Student: The starting design is a nanobody against a Tsi6 domain-containing protein. How does it sit on its target?

Target sequence: MSERLKLLESGKKRCDELLSKYPGSVALQSVAKQIEYLIELEQGIHSDRSRLKDITIGVLTAREIEQLDDDAAEIFYQIASASKVM

Starting nanobody: EVQLVESGGGVVQPGRSLRLSCAASGFTLSSNRMHWVRQAPGKGLEWIGNIRRKGNTNYNPSLKSLVTISRDDSTNTLYLQMNSLRAEDTAIYYCARGPGYGPVVAEIYVDYWGKGTLVTVSS

The predicted pose of the binder on its target:
Amino acid sequence: MSERLKLLESGKKRCDELLSKYPGSVALQSVAKQIEYLIELEQGIHSDRSRLKDITIGVLTAREIEQLDDDAAEIFYQIASASKVM
Amino acid sequence: EVQLVESGGGVVQPGRSLRLSCAASGFTLSSNRMHWVRQAPGKGLEWIGNIRRKGNTNYNPSLKSLVTISRDDSTNTLYLQMNSLRAEDTAIYYCARGPGYGPVVAEIYVDYWGKGTLVTVSS
Repeated sequence: MSERLKLLESGKKRCDELLSKYPGSVALQSVAKQIEYLIELEQGIHSDRSRLKDITIGVLTAREIEQLDDDAAEIFYQIASASKVM
Repeated sequence: EVQLVESGGGVVQPGRSLRLSCAASGFTLSSNRMHWVRQAPGKGLEWIGNIRRKGNTNYNPSLKSLVTISRDDSTNTLYLQMNSLRAEDTAIYYCARGPGYGPVVAEIYVDYWGKGTLVTVSS
């Protein structure tokens, strides 16, 4: 498993844990879907790179998630940064 | 009143090291993410790195080997250590408070900036 895929899987796990606490959070729901897209791209399940410009994980994390869980936010920020070079 | 005051700038020869300080008042550094950002003449803002509330640091990959961010909670002061300075490191250096990580989010969500300290790397 690539280092990037490990990061993405860790983020998905943390995002799912946060969703169990905050099931109505539109921000967490969006981050989860975006991480799934990135995982599938990294695994080669698809090759659609056109949505990379639409990744908003960093903005959503800064606005909605960091105050909920700073450690999870760190993972999401690292994912947002990694997506810039995918 | 939140204040961030950078110091330690000046003229320094290439190849030398410099430590910048950022004295914070009106809030506790360890309760916030803190960033160092610089702006070279005629250029945009460049994120250098940050320090999390727990003390972990992140760095711009292009600068990672040259800089170290640290914090002294007893004096509420943030530091930037810069090594092997080059002419292209000439810039105004700012400390900043706000959520975020790297250039993806930092400049949108910085809520307080310092006034900056000028570093000139010149022979």

Tutor: It lies against a helical surface. With each chain numbered sequentially, binder Arg33 in CDR1 and Arg52 and Lys54 in CDR2 form salt bridges to an acidic patch made of target Glu66, Asp70, Asp71 and Glu74. CDR3 rests on target Gly58, Val59, Ala62, Tyr77, Gln78 and Lys84. All structures and binding outcomes here are computed predictions, not measurements.

Student: Is Y101N, in CDR3, likely to hurt the interaction?

Tutor: No, it is predicted to help. Binder Tyr101 lies against target Tyr77 and Gln78. Asparagine keeps the Tyr77 contact and adds a hydrogen bond to target Glu74, so a small polar group may suit the edge of the acidic patch. This variant becomes the parent sequence, the best so far and the basis for further changes.

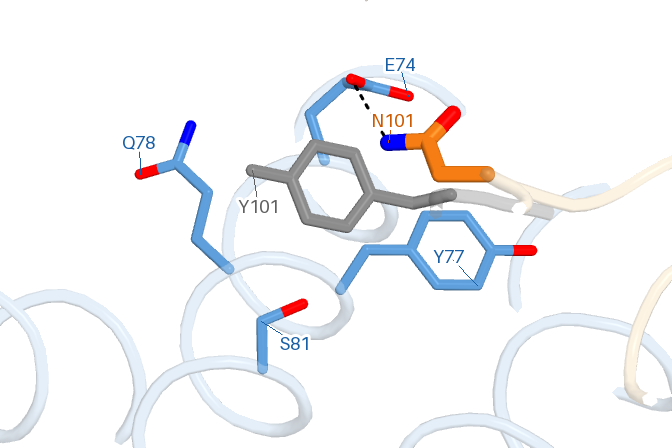
Y101N, with the old side chain gray, the new one orange, and target Glu74, Tyr77, Gln78 and Ser81 blue. The close-ups each come from a single predicted structure, whose polar contacts are dashed; the text follows the consensus of the predictions, so the two can differ.

Student: Would P99G/V104T/E107D, all in CDR3, be expected to bind less well than the parent sequence?

Tutor: No, much better binding is predicted, and this becomes the parent sequence. Binder Glu107 has no stable contact, whereas Asp107 hydrogen-bonds to target Ser81 and pairs with target Lys84, which also gains a bond to the binder's Ala106 backbone. Gly99 gives up most of proline's packing on target Ala62, and position 104 has no steady partner before or after. Binder Arg53 gains contacts, while Asn58 and Gly100 lose hydrogen bonds. The loop may settle differently, but no single change can take the credit.

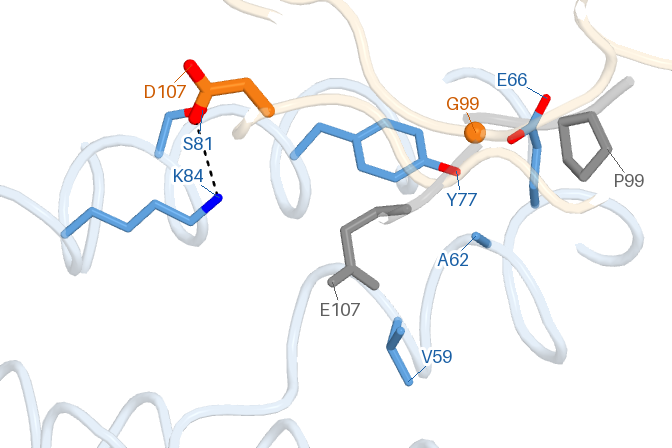
P99G and E107D with target Ala62, Glu66, Ser81 and Lys84.

Student: Does G99Y improve complementarity at the interface?

Tutor: No, predicted binding worsens greatly. Binder Gly99 only grazes the target, while tyrosine presses on target Ala62 and Glu66. Some polar contacts appear elsewhere, but the hydrogen bonds from binder Ala106 and Asp107 to target Lys84 and Ser81 disappear. Bulk here may shift the rest of the loop.

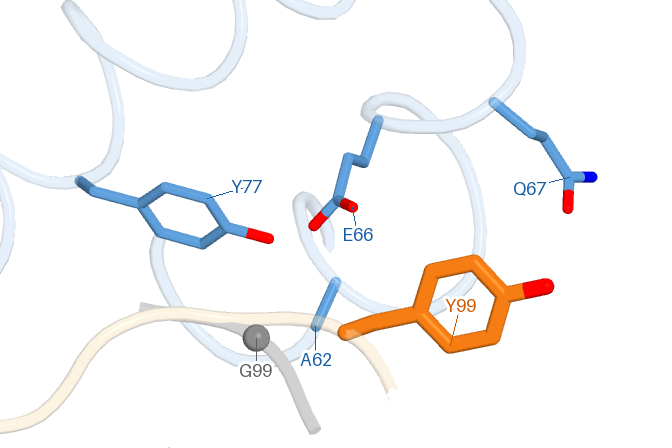
G99Y with target Ala62, Glu66, Gln67 and Tyr77.

Student: How would you rate G102I?

Tutor: Very harmful, by the prediction. Gly102 in CDR3 just brushes target Ser81, and the isoleucine variant cannot be placed reliably. The loop may need glycine's small size or flexibility, though there are no new contacts to judge from.

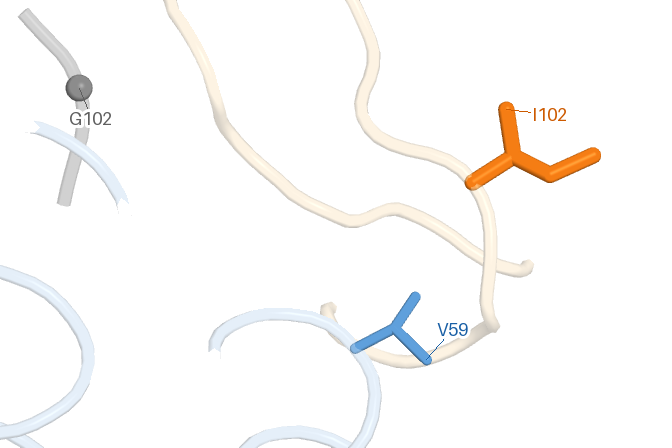
G102I laid onto the parent sequence's pose, with target Val59.

Student: Does R53Y make this a better binder?

Tutor: No, a worse one is predicted. Arg53 in CDR2 lies along target Glu66 and Gln67, while tyrosine rests on target Asp70 instead. Losing a positive charge beside so many carboxylates probably costs more than the ring returns.

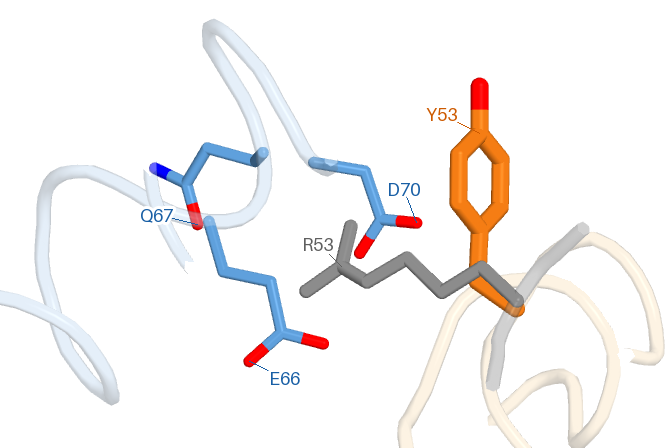
R53Y with target Glu66, Gln67 and Asp70.

Student: Is K54R a neutral change?

Tutor: Yes, predicted binding is about the same. Either side chain pairs with target Asp71, which suggests that the charge is what counts. Target Asp70 loses its packing with binder Lys54 and its salt bridge with binder Arg33, at no evident cost. The parent sequence keeps lysine.

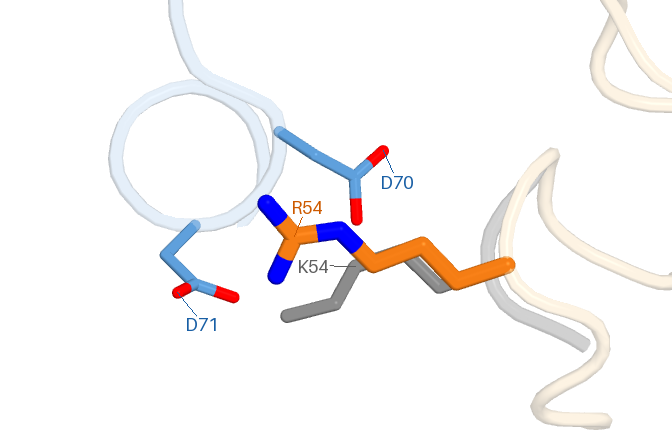
K54R with target Asp70 and Asp71.

Student: Is G99S likely to hurt the interaction?

Tutor: Yes, it is predicted to hurt. Where glycine hardly touches, serine sits against target Ala62 and hydrogen-bonds to its backbone. Binder Asn58 and Gly100 regain hydrogen bonds, but Arg53 loses its packing and Ala106 its bond to target Lys84. Added hydrogen bonds need not improve the interface as a whole.

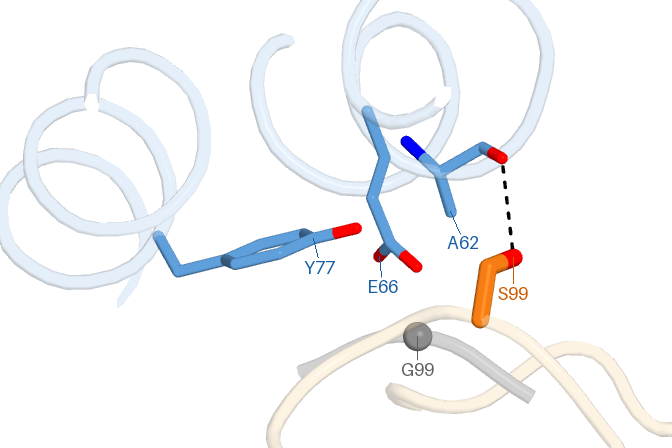
G99S with target Ala62, Glu66 and Tyr77.

Student: Is G100F predicted to give weaker binding?

Tutor: Yes, much weaker binding is expected. Gly100 in CDR3 skims target Tyr77, and with phenylalanine no dependable binding arrangement emerges. There may be no room for a ring, or the backbone may need a shape that favors glycine.

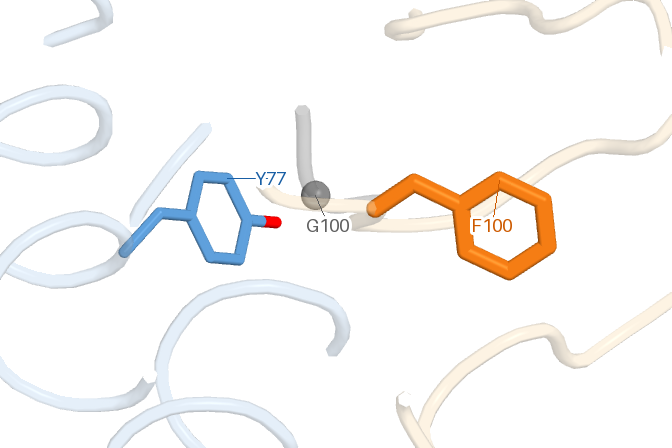
G100F with target Tyr77.

Student: Does G100W improve the fit?

Tutor: No, modelled binding worsens sharply. An even larger ring replaces the glycine beside target Tyr77, and again the binder's placement is uncertain. The same limits on space or backbone shape could apply.

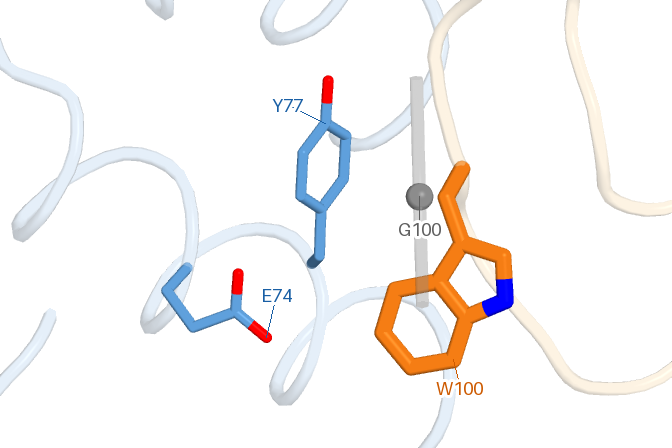
G100W with target Glu74 and Tyr77.

Student: How does G100M/G102N/D107Q rate?

Tutor: As very harmful to predicted binding. It replaces two CDR3 glycines and removes the charge that pairs with target Lys84. Each could matter, but the changes come together and yield no trustworthy structure, so the blame cannot be divided.

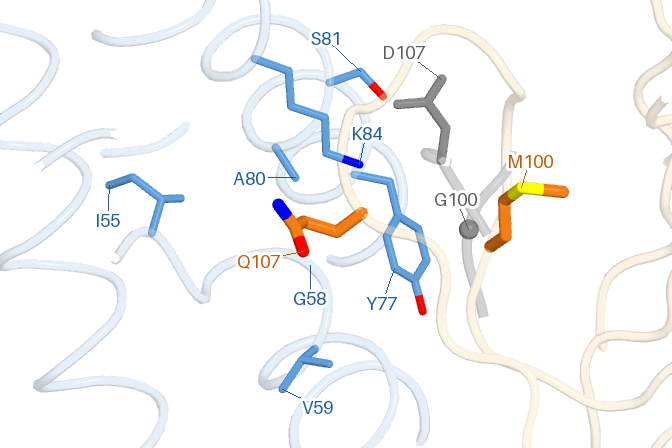
D107Q and G100M laid onto the parent sequence's pose, with target Val59, Tyr77, Ser81 and Lys84.

Student: Does G99Y/A106L/D107E make a better binder?

Tutor: No, the prediction is a worse one. Binder Tyr99 again leans on target Ala62 and Glu66. Leu106 lacks alanine's backbone bond to target Lys84, and Glu107 keeps that residue's salt bridge but loses target Ser81. The setback is smaller than with G99Y alone, so the other changes may partly compensate, though the contacts do not make clear how.

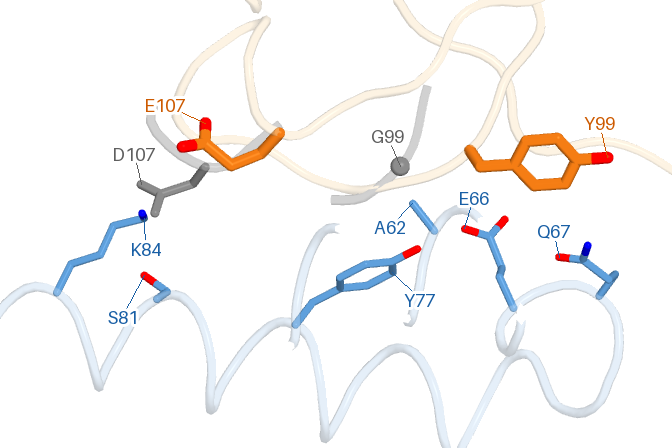
G99Y and D107E with target Ala62, Glu66, Ser81 and Lys84.

Student: Is N56K/G99S/N101Y neutral for binding?

Tutor: No, it is predicted to be strongly detrimental. Position 56 in CDR2 has no lasting contact either way. Binder Ser99 again bonds to target Ala62, Tyr101 trades the hydrogen bond to target Glu74 for packing, and Ala106 and Asp107 lose their hydrogen bonds. The drop exceeds that of G99S alone, consistent with the earlier preference for Asn101, although Lys56 may contribute.

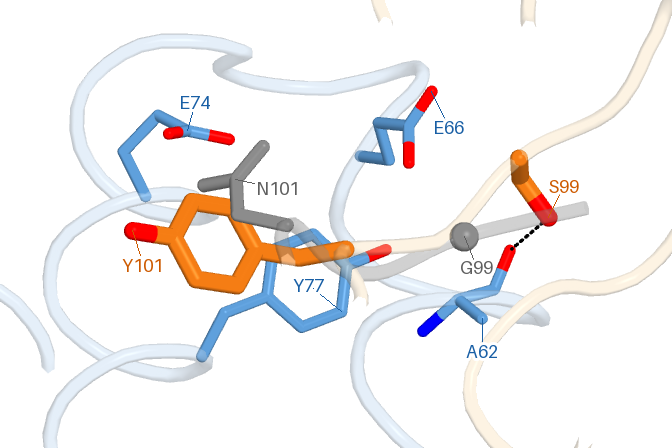
G99S and N101Y with target Ala62, Glu66, Glu74 and Tyr77.

Student: Is R52Y/G100W/A106Q likely to hurt?

Tutor: Yes, severely, according to the prediction. It removes binder Arg52, which bridges target Asp70, Asp71 and Glu74, and the resulting complex is too uncertain to read. G100W alone already does great damage, so this says little about the other two changes.

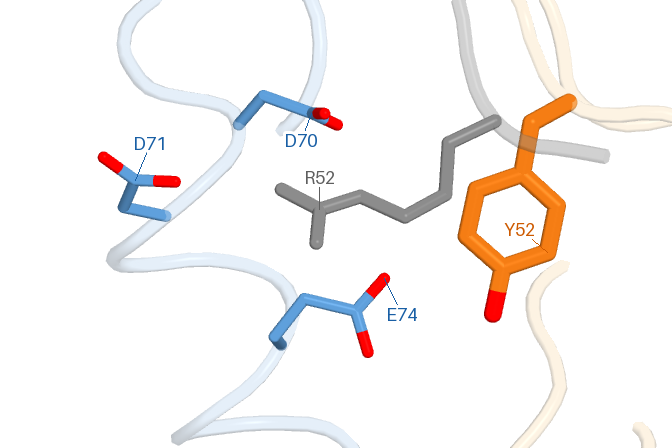
R52Y with target Asp70, Asp71 and Glu74.

Student: Would R33N be expected to bind less well than the parent sequence?

Tutor: Yes, far weaker binding is predicted. Binder Arg33 forms salt bridges with target Glu66, Asp70 and Glu74 and lies against Tyr77. Asparagine merely rests on Glu66, and binder Arg52 exchanges its bridge to target Asp71 for one to Glu66. A short, neutral side chain apparently cannot hold this acidic cluster.

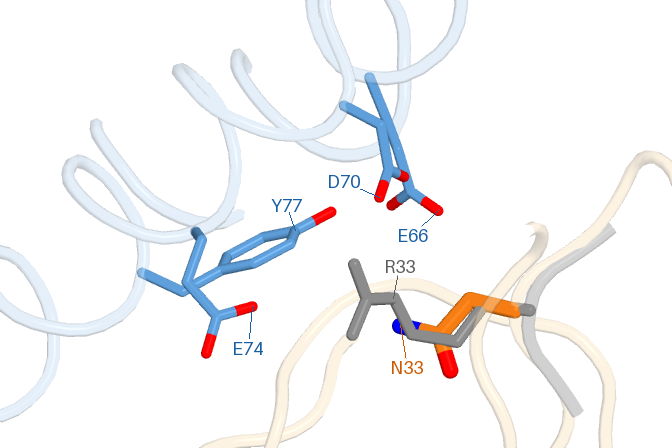
R33N with target Glu66, Asp70, Glu74 and Tyr77.

Student: Does Y109S improve complementarity?

Tutor: No, computed binding falls steeply. Tyr109 in CDR3 covers target Gly58, Val59, Ala62 and Tyr77, while serine scarcely reaches Ala62. That probably leaves a largely nonpolar patch uncovered, and binder Ala106 and Asp107 lose their hydrogen bonds too.

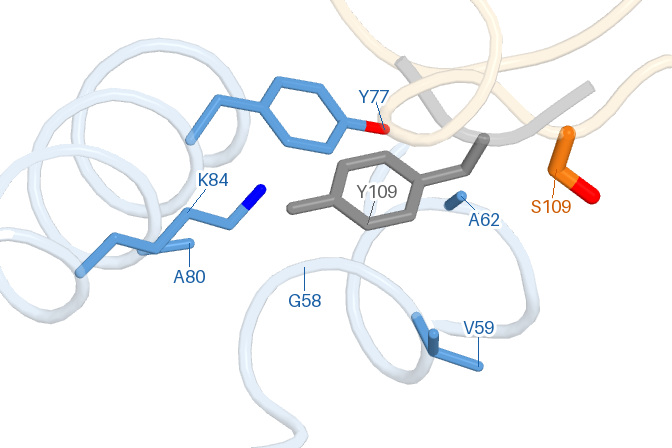
Y109S with target Gly58, Val59, Ala62 and Tyr77.

Student: How would you rate G99L?

Tutor: Very harmful, the prediction says. Leucine packs against target Ala62 and Glu66 where glycine barely reaches, yet the binder's hydrogen bonds to target Ser81 and Lys84 vanish, as with tyrosine. Since even serine is unfavorable, the loop seems to do best with no side chain here.

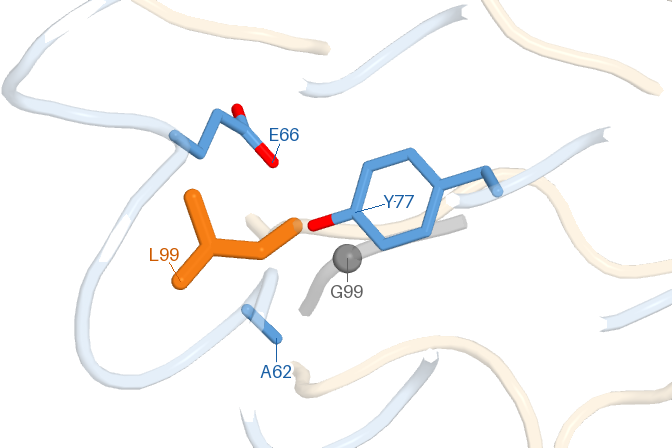
G99L with target Ala62, Glu66 and Tyr77.

Student: Does Y109E make this a better binder?

Tutor: No, a worse one is expected. Glutamate keeps contact with target Ala62 and gains a salt bridge to target Arg63, but loses the ring's packing on Gly58, Val59 and Tyr77. The new charge pair may explain why it costs less than serine.

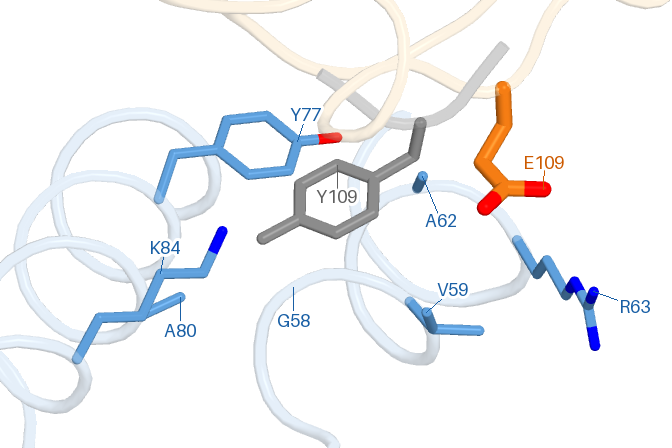
Y109E with target Gly58, Val59, Ala62, Arg63 and Tyr77.

Student: Is R52G neutral as far as binding goes?

Tutor: No, it is predicted to be detrimental. Glycine loses arginine's salt bridges to target Asp70, Asp71 and Glu74, and binder Arg33 also lets go of Asp70. Binder Arg53 and Asn56 pick up target Asp70 and Glu74 respectively, perhaps softening the loss.

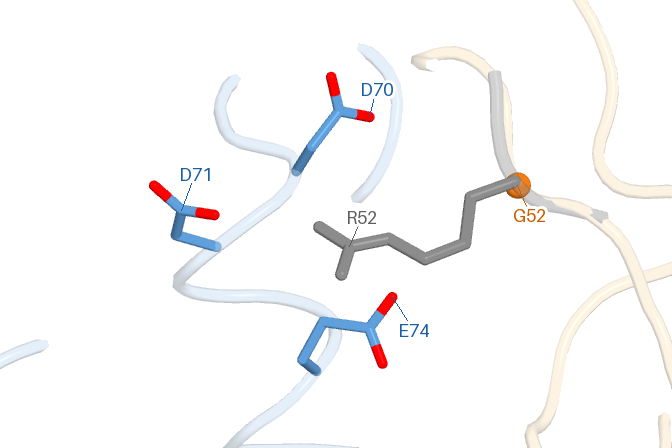
R52G with target Asp70, Asp71 and Glu74.

Student: Is R33K likely to hurt the interaction?

Tutor: Yes, weaker binding is predicted. Of arginine's contacts, lysine retains only the salt bridge to target Glu74. It costs less than asparagine, so charge probably helps, but arginine's broad guanidinium group seems better able to engage several carboxylates at once.

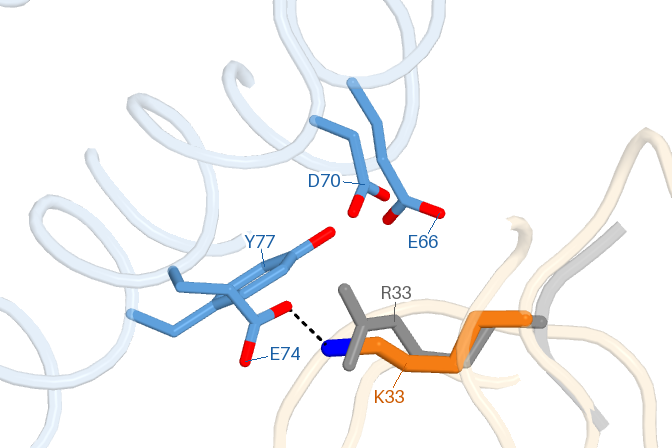
R33K with target Glu66, Asp70, Glu74 and Tyr77.

Student: Which design is best overall?

Tutor: The one carrying P99G/Y101N/V104T/E107D. It is predicted to bind far better than the starting design, with moderate confidence in its modelled interface.

Final sequence: EVQLVESGGGVVQPGRSLRLSCAASGFTLSSNRMHWVRQAPGKGLEWIGNIRRKGNTNYNPSLKSLVTISRDDSTNTLYLQMNSLRAEDTAIYYCARGGGNGPTVADIYVDYWGKGTLVTVSS

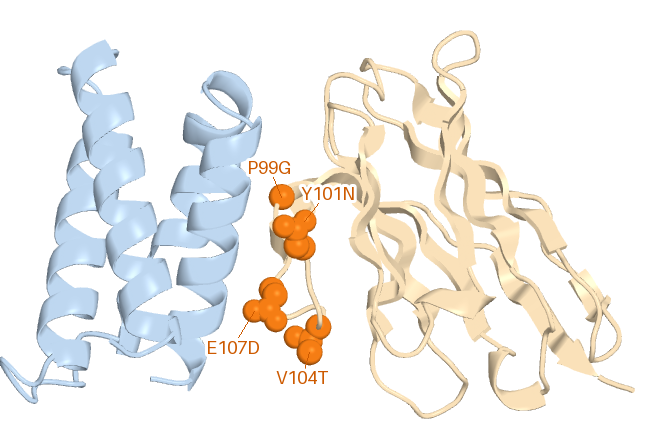
The whole final complex, with the target pale blue, the binder pale orange, and side chains that differ from the start as orange spheres.

Student: What does this target want from a binder?

Tutor: The predictions favor positive side chains facing the target's acidic patch: arginine at binder positions 33, 52 and 53, and lysine or arginine at 54. In CDR3 they favor Tyr109 over the nonpolar surface around target Val59 and Ala62, and a small polar Asn101 beside target Glu74. Binder Asp107 and the Ala106 backbone hold the region around target Ser81 and Lys84, although no variant isolates their contribution.

They also favor glycine at binder positions 99, 100 and 102. The changes they disfavor add bulk at those positions, replace the arginines facing the acidic patch, or exchange the ring at 109 for a small or charged side chain, even when a new local contact appears.